Interviewer: The target is the DNA repair protein RadC from a Deltaproteobacteria bacterium, possibly just one domain of it: MEETVQRETTAIEIVKIQMVRDGSIEYGNKPISRPQELAELGLKLLKNADREMFILVCLNAKNFVNCIHLVAIGALDRTVVTPREVLKAALMSNAASIAFIHNHPSNDPQPSPEDVSMTKTLQKCADLFQIRVLDHVIVADDGRYESFAEKKIL

The starting design is an 88-residue minibinder: GRLVMAVKGGNVKIEREDLRFMLSVLNESDDEEEIFEIVAEKADGGDDELTLDAEVIEIMLNAMFPSLDEDEIEAFKVLIIAKSKIPN

How does it sit?

Designer: All structures and binding outcomes here are computed, not measured. The binder's second helix lays D18, F21, M22, V25 and L26 across a patch including the target's P83, C125, L128 and F129, while binder E28 forms a salt bridge with target R84. Binder F65, L68 and F76 gather around the target helix carrying K88, L91 and M92. In the binder's fifth helix, I80 meets target F129, and K83 hydrogen-bonds to the backbone of target A95.

Interviewer: M64F: keep or toss, binding-wise?

Designer: Keep; predicted binding improves. Binder M64, in the fourth helix, only grazes target R84 and F129. Phenylalanine settles against F129, and a broad, rigid ring plausibly covers that aromatic side chain better. Although binder E28 stops packing on R84, this mutant becomes the running best.

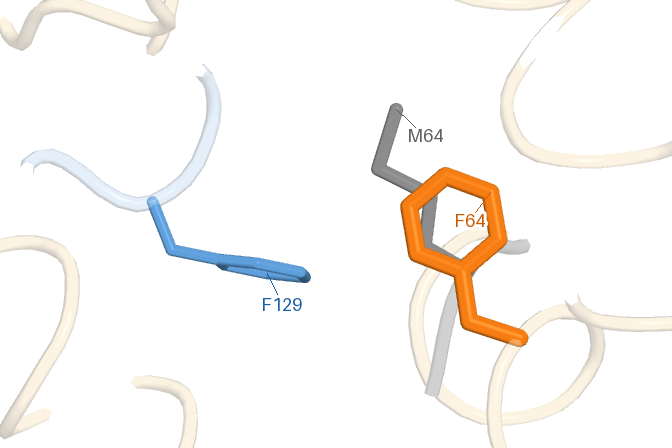
M64F beside target F129, with the old side chain gray, the new one orange and target residues blue. Throughout, dashed lines are the polar contacts of just the one model drawn; some don't hold up in repeat predictions, and the text doesn't count them.

Interviewer: Verdict on S67D with I80V?

Designer: Beneficial, by prediction, and both are carried forward. In the binder's loop, S67 hydrogen-bonds to target K88; aspartate makes that a salt bridge, though it sits near the like-charged target E85. Binder V80 touches target F129 just as isoleucine does. The charge pair is the likelier cause, but neither mutation appears alone.

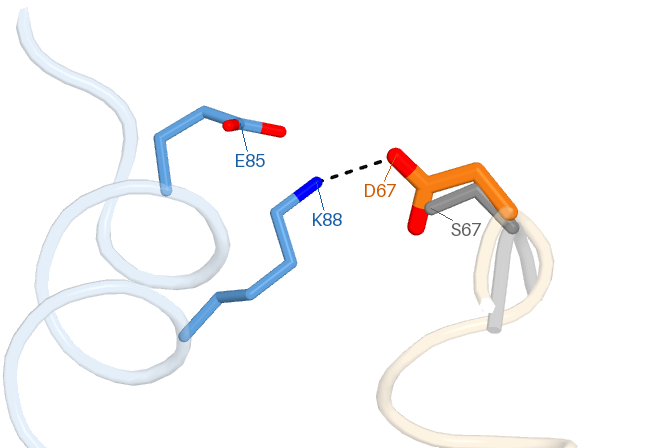
S67D with target E85 and K88.

Interviewer: Does L61V with F64M weaken binding?

Designer: Yes, the prediction is much worse, so the running best stands. Binder 61 loses its marginal touch on target F129, and binder M22 leaves target C125. Methionine at 64 still reaches F129, but restoring it undoes the earlier gain, which probably explains part of the drop.

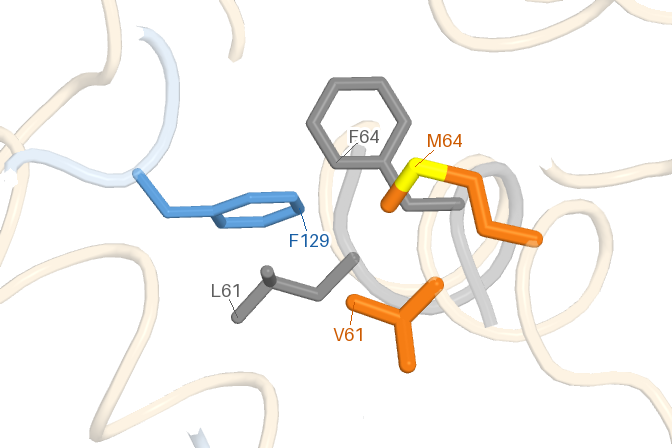
F64M and L61V near target F129.

Interviewer: L26A and F64L: keep or toss?

Designer: Toss; modelled binding worsens sharply. Alanine at binder 26 keeps a backbone hydrogen bond to target R84 but gives up leucine's packing on P83 and R84. Binder L64 still meets target F129, yet binder F21 and V25 lose target C125. Shrinking both side chains seems to loosen the hydrophobic patch.

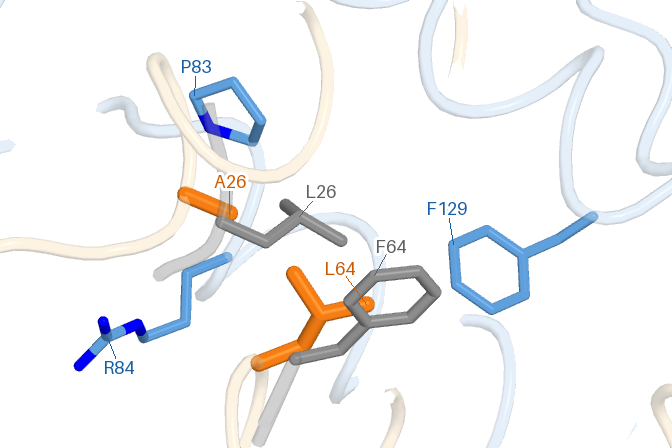
L26A and F64L with target P83, R84 and F129.

Interviewer: Verdict on F65Y?

Designer: Strongly detrimental in the prediction, so it is dropped. The binder's loop residue F65 nestles among target R84, L87, K88, L91 and F129. Tyrosine hydrogen-bonds to the R84 backbone but loses L87, L91 and F129, and the binder shifts. I infer that this greasy pocket cannot accommodate the hydroxyl without displacing the ring.

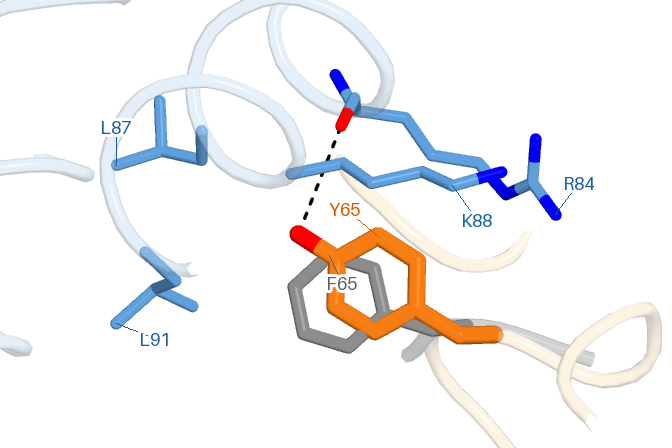
F65Y with target R84, L87, K88 and L91, the old binder laid onto the new pose.

Interviewer: Does D18E with E72Y weaken binding?

Designer: Yes, it is predicted to be far worse, and is discarded. In the running best, binder D18 rests on target L128 and binder E72 on target M92. Both replacements are larger, but the mutant has no reliable placement on the target, so contacts cannot tell us which matters.

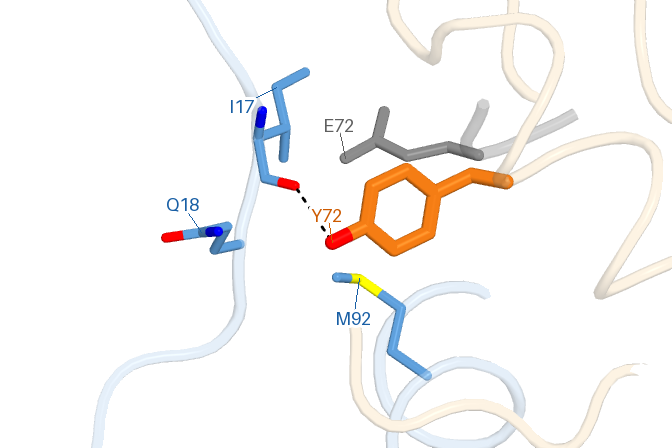
E72Y with target I17, Q18 and M92.

Interviewer: F76M plus L79I: keep or toss?

Designer: Keep; computed binding improves, making this the running best. Both lie in the binder's fifth helix. M76 retains the ring's contacts with target K88, L91 and M92, while I79 adds target L91 to leucine's contact with N94. A flexible chain beside a branched one may fit around L91 more snugly, though the credit belongs to the pair.

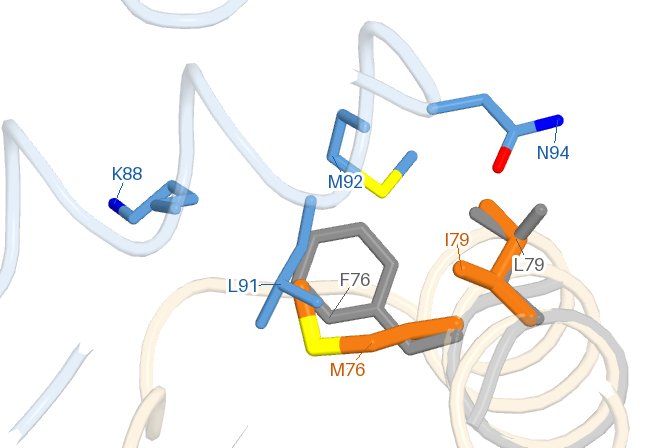
F76M and L79I with target K88, L91, M92 and N94.

Interviewer: Verdict on P87N?

Designer: Neutral, as modelled, and not adopted. Proline, in the binder's tail, has no lasting target contact. Asparagine touches target Q130 and hydrogen-bonds to it, but an exposed bond like this may gain little over bonding to water.

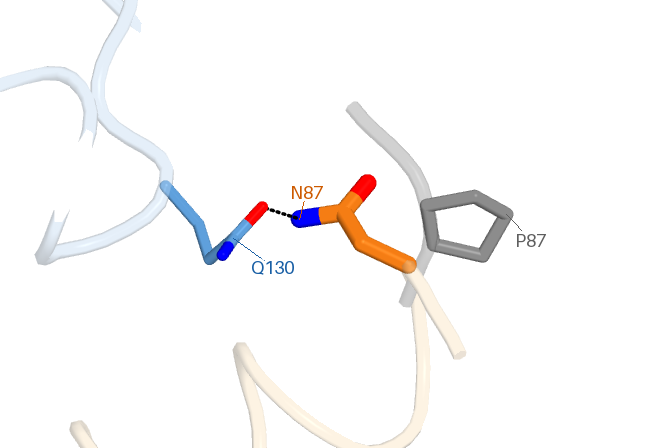
P87N beside target Q130.

Interviewer: Does V78E weaken binding?

Designer: No, predicted binding looks unaffected, and V78 stays. Although it belongs to the binder's fifth helix, neither side chain steadily engages the target. Binder K83 loses its packing on target Q130 at no evident cost.

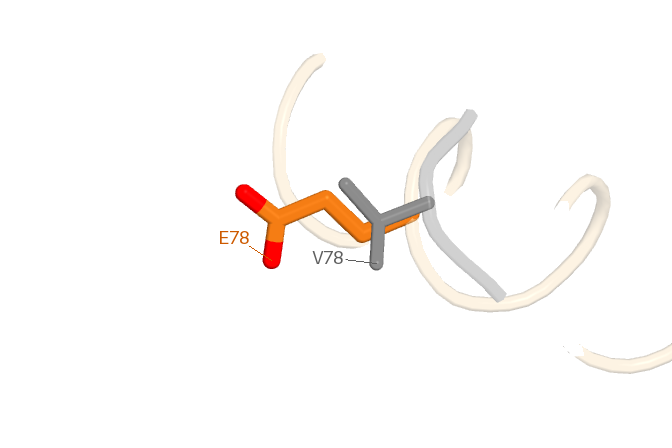
V78E, with no target residue close enough to draw.

Interviewer: V80Y with K83V: keep or toss?

Designer: Toss; expected binding falls steeply. Binder Y80 still packs on target F129. Valine at binder 83 makes a backbone hydrogen bond to target Q130, but loses lysine's bond to the A95 backbone and its packing on I131. Lost reach could be responsible, as could tyrosine's bulk.

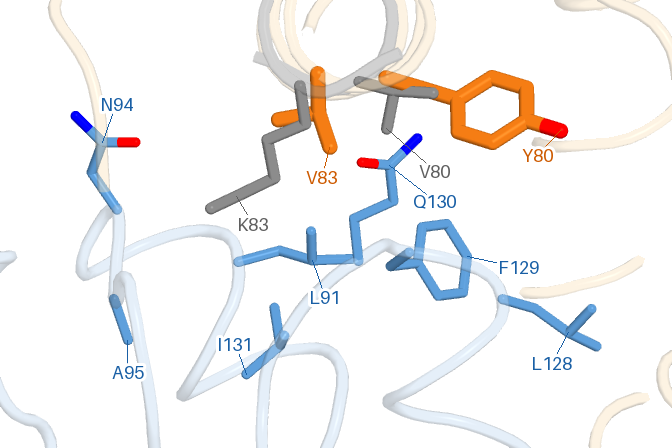
K83V and V80Y with target residues including A95, F129, Q130 and I131.

Interviewer: Verdict on E15A and N27S?

Designer: Neutral in the prediction, so neither is retained. These binder positions, in a strand and a loop, make no stable target contact before or after. The pose moves, bringing binder L26 onto target F129 and binder D67 into a salt bridge with target R84, without a net benefit.

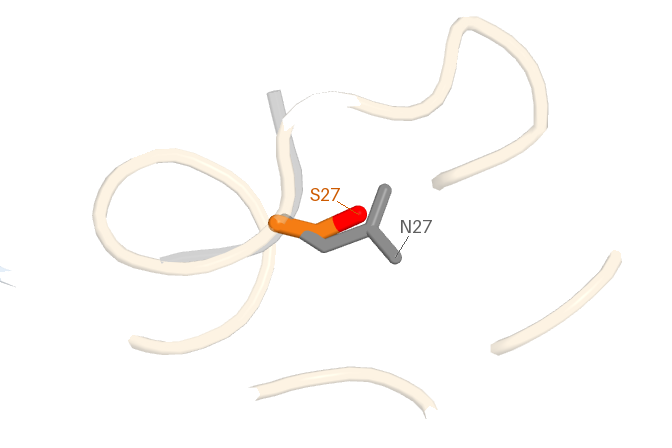
N27S, with the old binder laid onto the new pose and no target residue close enough to draw.

Interviewer: Does K42Y with M76I weaken binding?

Designer: Yes, severely in the model, and the pair is rejected. Binder K42, in the third helix, lies off the interface, whereas M76 sits on target K88, L91 and M92. No trustworthy pose emerges for the mutant, leaving the cause unexplained.

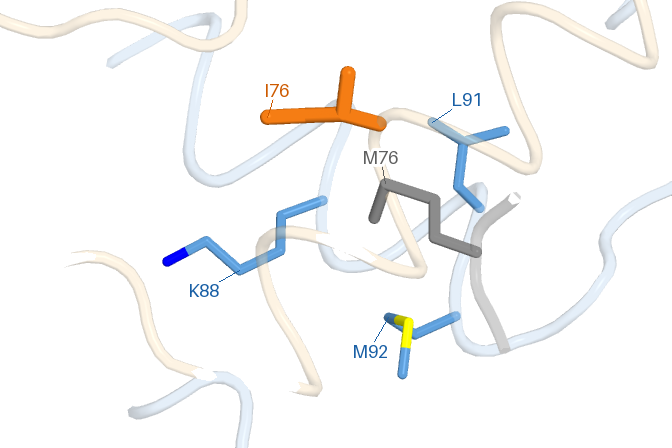
M76I with target K88, L91 and M92, the mutant laid onto the earlier design's pose.

Interviewer: I86E: keep or toss?

Designer: Either. Predicted binding is unaffected, so the running best remains. Isoleucine in the binder's tail only brushes target Q130, and glutamate makes no persistent contact. Binder K83 again lets go of Q130, suggesting that this contact is dispensable.

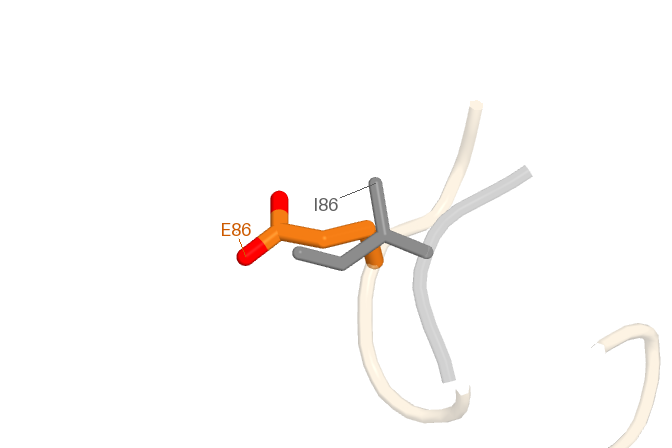
I86E, with no target residue near enough to show.

Interviewer: Verdict on E28L with F65I?

Designer: Highly detrimental, by computation, and set aside. Binder E28 by now hardly reaches target T82, while F65 fills the space among target R84, L87, K88 and L91. The mutant cannot be placed with confidence. Given the tyrosine result I suspect the loss of phenylalanine, but E28L may contribute.

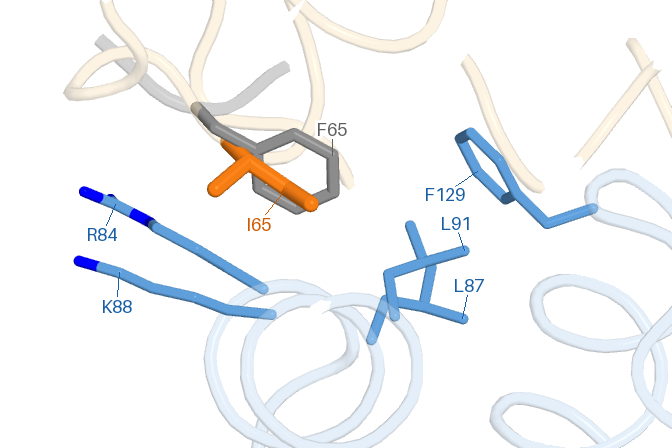
F65I with target R84, L87, K88, L91 and F129.

Interviewer: Does M76I with P87N weaken binding?

Designer: No, modelled binding is about level, and the running best is unchanged. Binder I76 holds target L91 and M92 but loses K88, and binder N87 again bonds to target Q130. Since P87N alone is neutral, isoleucine seems tolerable at 76. That points to K42Y, or its combination with M76I, in the earlier collapse.

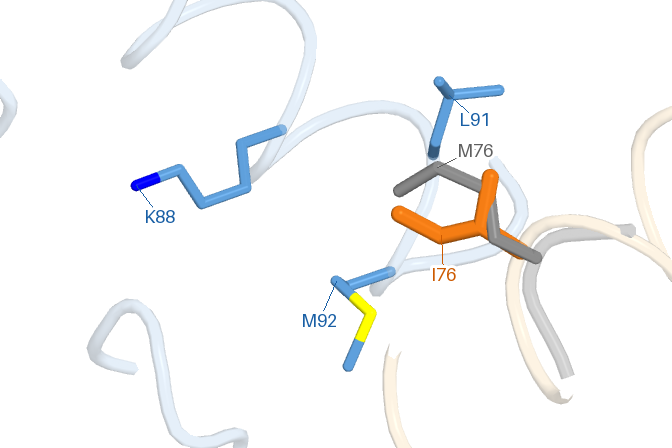
M76I with target K88, L91 and M92.

Interviewer: F64M and K83V: keep or toss?

Designer: Toss; predicted binding is much poorer. Binder M64 only skims target R84 and F129, and binder V83 keeps target Q130 but loses A95 and I131. Both mutants containing K83V fare badly, hinting that lysine matters, though here the missing ring at 64 confounds that reading.

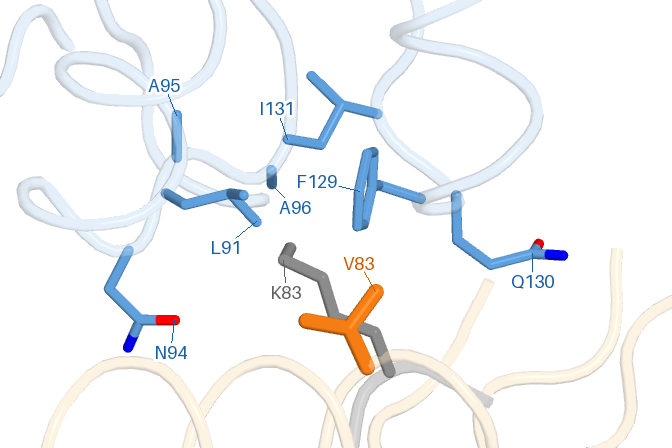
K83V with target residues including A95, Q130 and I131.

Interviewer: Verdict on L68I with E72I?

Designer: Markedly detrimental in the model, so neither stays. Binder 68 still packs on target K88, and binder 72 on target M92, so the contacts don't explain it. Isoleucine branches close to the backbone and might strain the loop or helix, but that is conjecture.

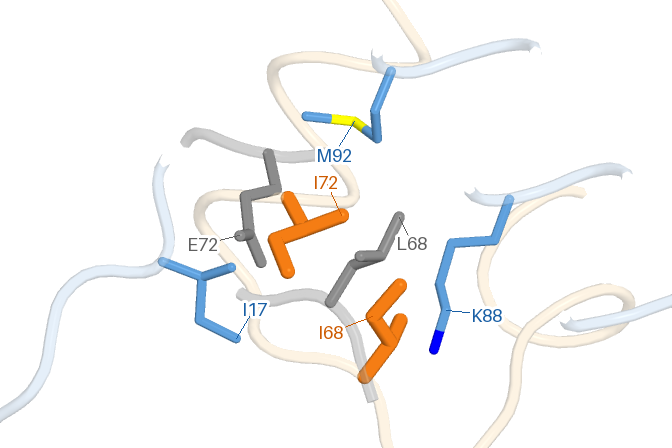
E72I and L68I with target I17, K88 and M92.

Interviewer: Does L26E with L68A weaken binding?

Designer: Yes, the predicted loss is large, and both are dropped. Binder E26 gains a salt bridge to target R84 but abandons P83. Binder A68 scarcely reaches target K88, and the neighboring D67 loses its salt bridge to that lysine. The new charge pair apparently cannot repay what is lost with the leucines.

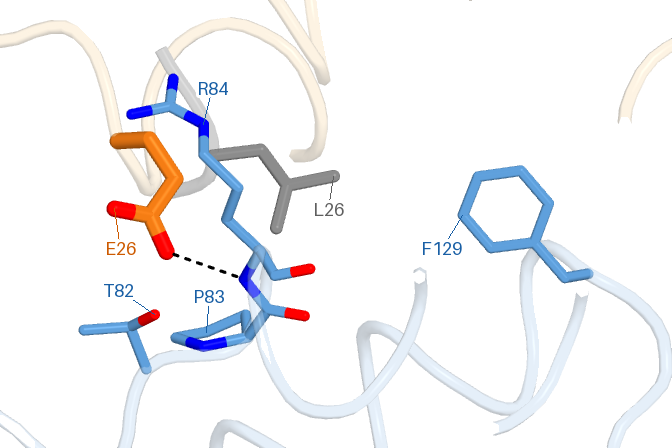
L26E with target T82, P83, R84 and F129.

Interviewer: Which design comes out best overall?

Designer: The one carrying M64F, S67D, I80V, F76M and L79I. It is predicted to bind far better than the start, with a confidently modelled interface.

Its sequence is: GRLVMAVKGGNVKIEREDLRFMLSVLNESDDEEEIFEIVAEKADGGDDELTLDAEVIEIMLNAFFPDLDEDEIEAMKVIVIAKSKIPN

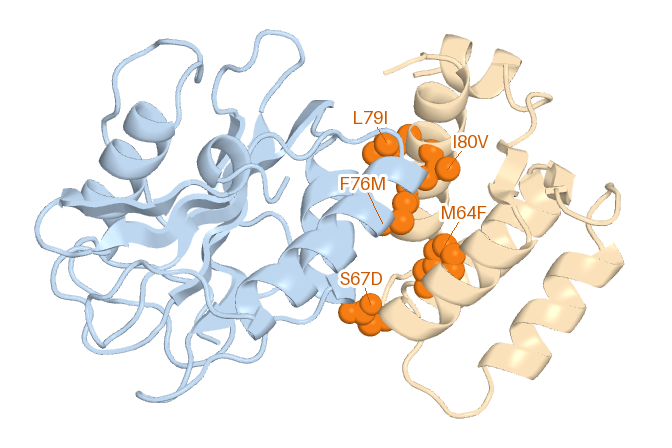
The final complex, with the target pale blue, the binder pale orange and side chains that differ from the start as orange spheres.

Interviewer: So what does this target want from a binder?

Designer: The predictions favor broad hydrophobic coverage. Binder F21, M22, V25 and L26 cover the patch around target P83, C125 and L128, while F64 and V80 meet target F129. Binder F65 sits against target L87 and L91, with medium-sized nonpolar side chains at 76 and 79 also around L91. The clearest evidence, from single mutations, is for phenylalanine at both 64 and 65.

At the edges, the favored design has binder aspartate 67 and leucine 68 beside target K88, and a long lysine at 83 reaching the target's A95 backbone. Those preferences rest on paired mutations and are less certain.

The predictions argue against adding a hydroxyl at binder 65 and, more tentatively, against shrinking 26 and 68 or trading their packing for charge. Binder positions 15, 27, 78, 86 and 87 tolerate the changes tried but offer no gain, and an extra hydrogen bond or salt bridge does not by itself make predicted binding stronger.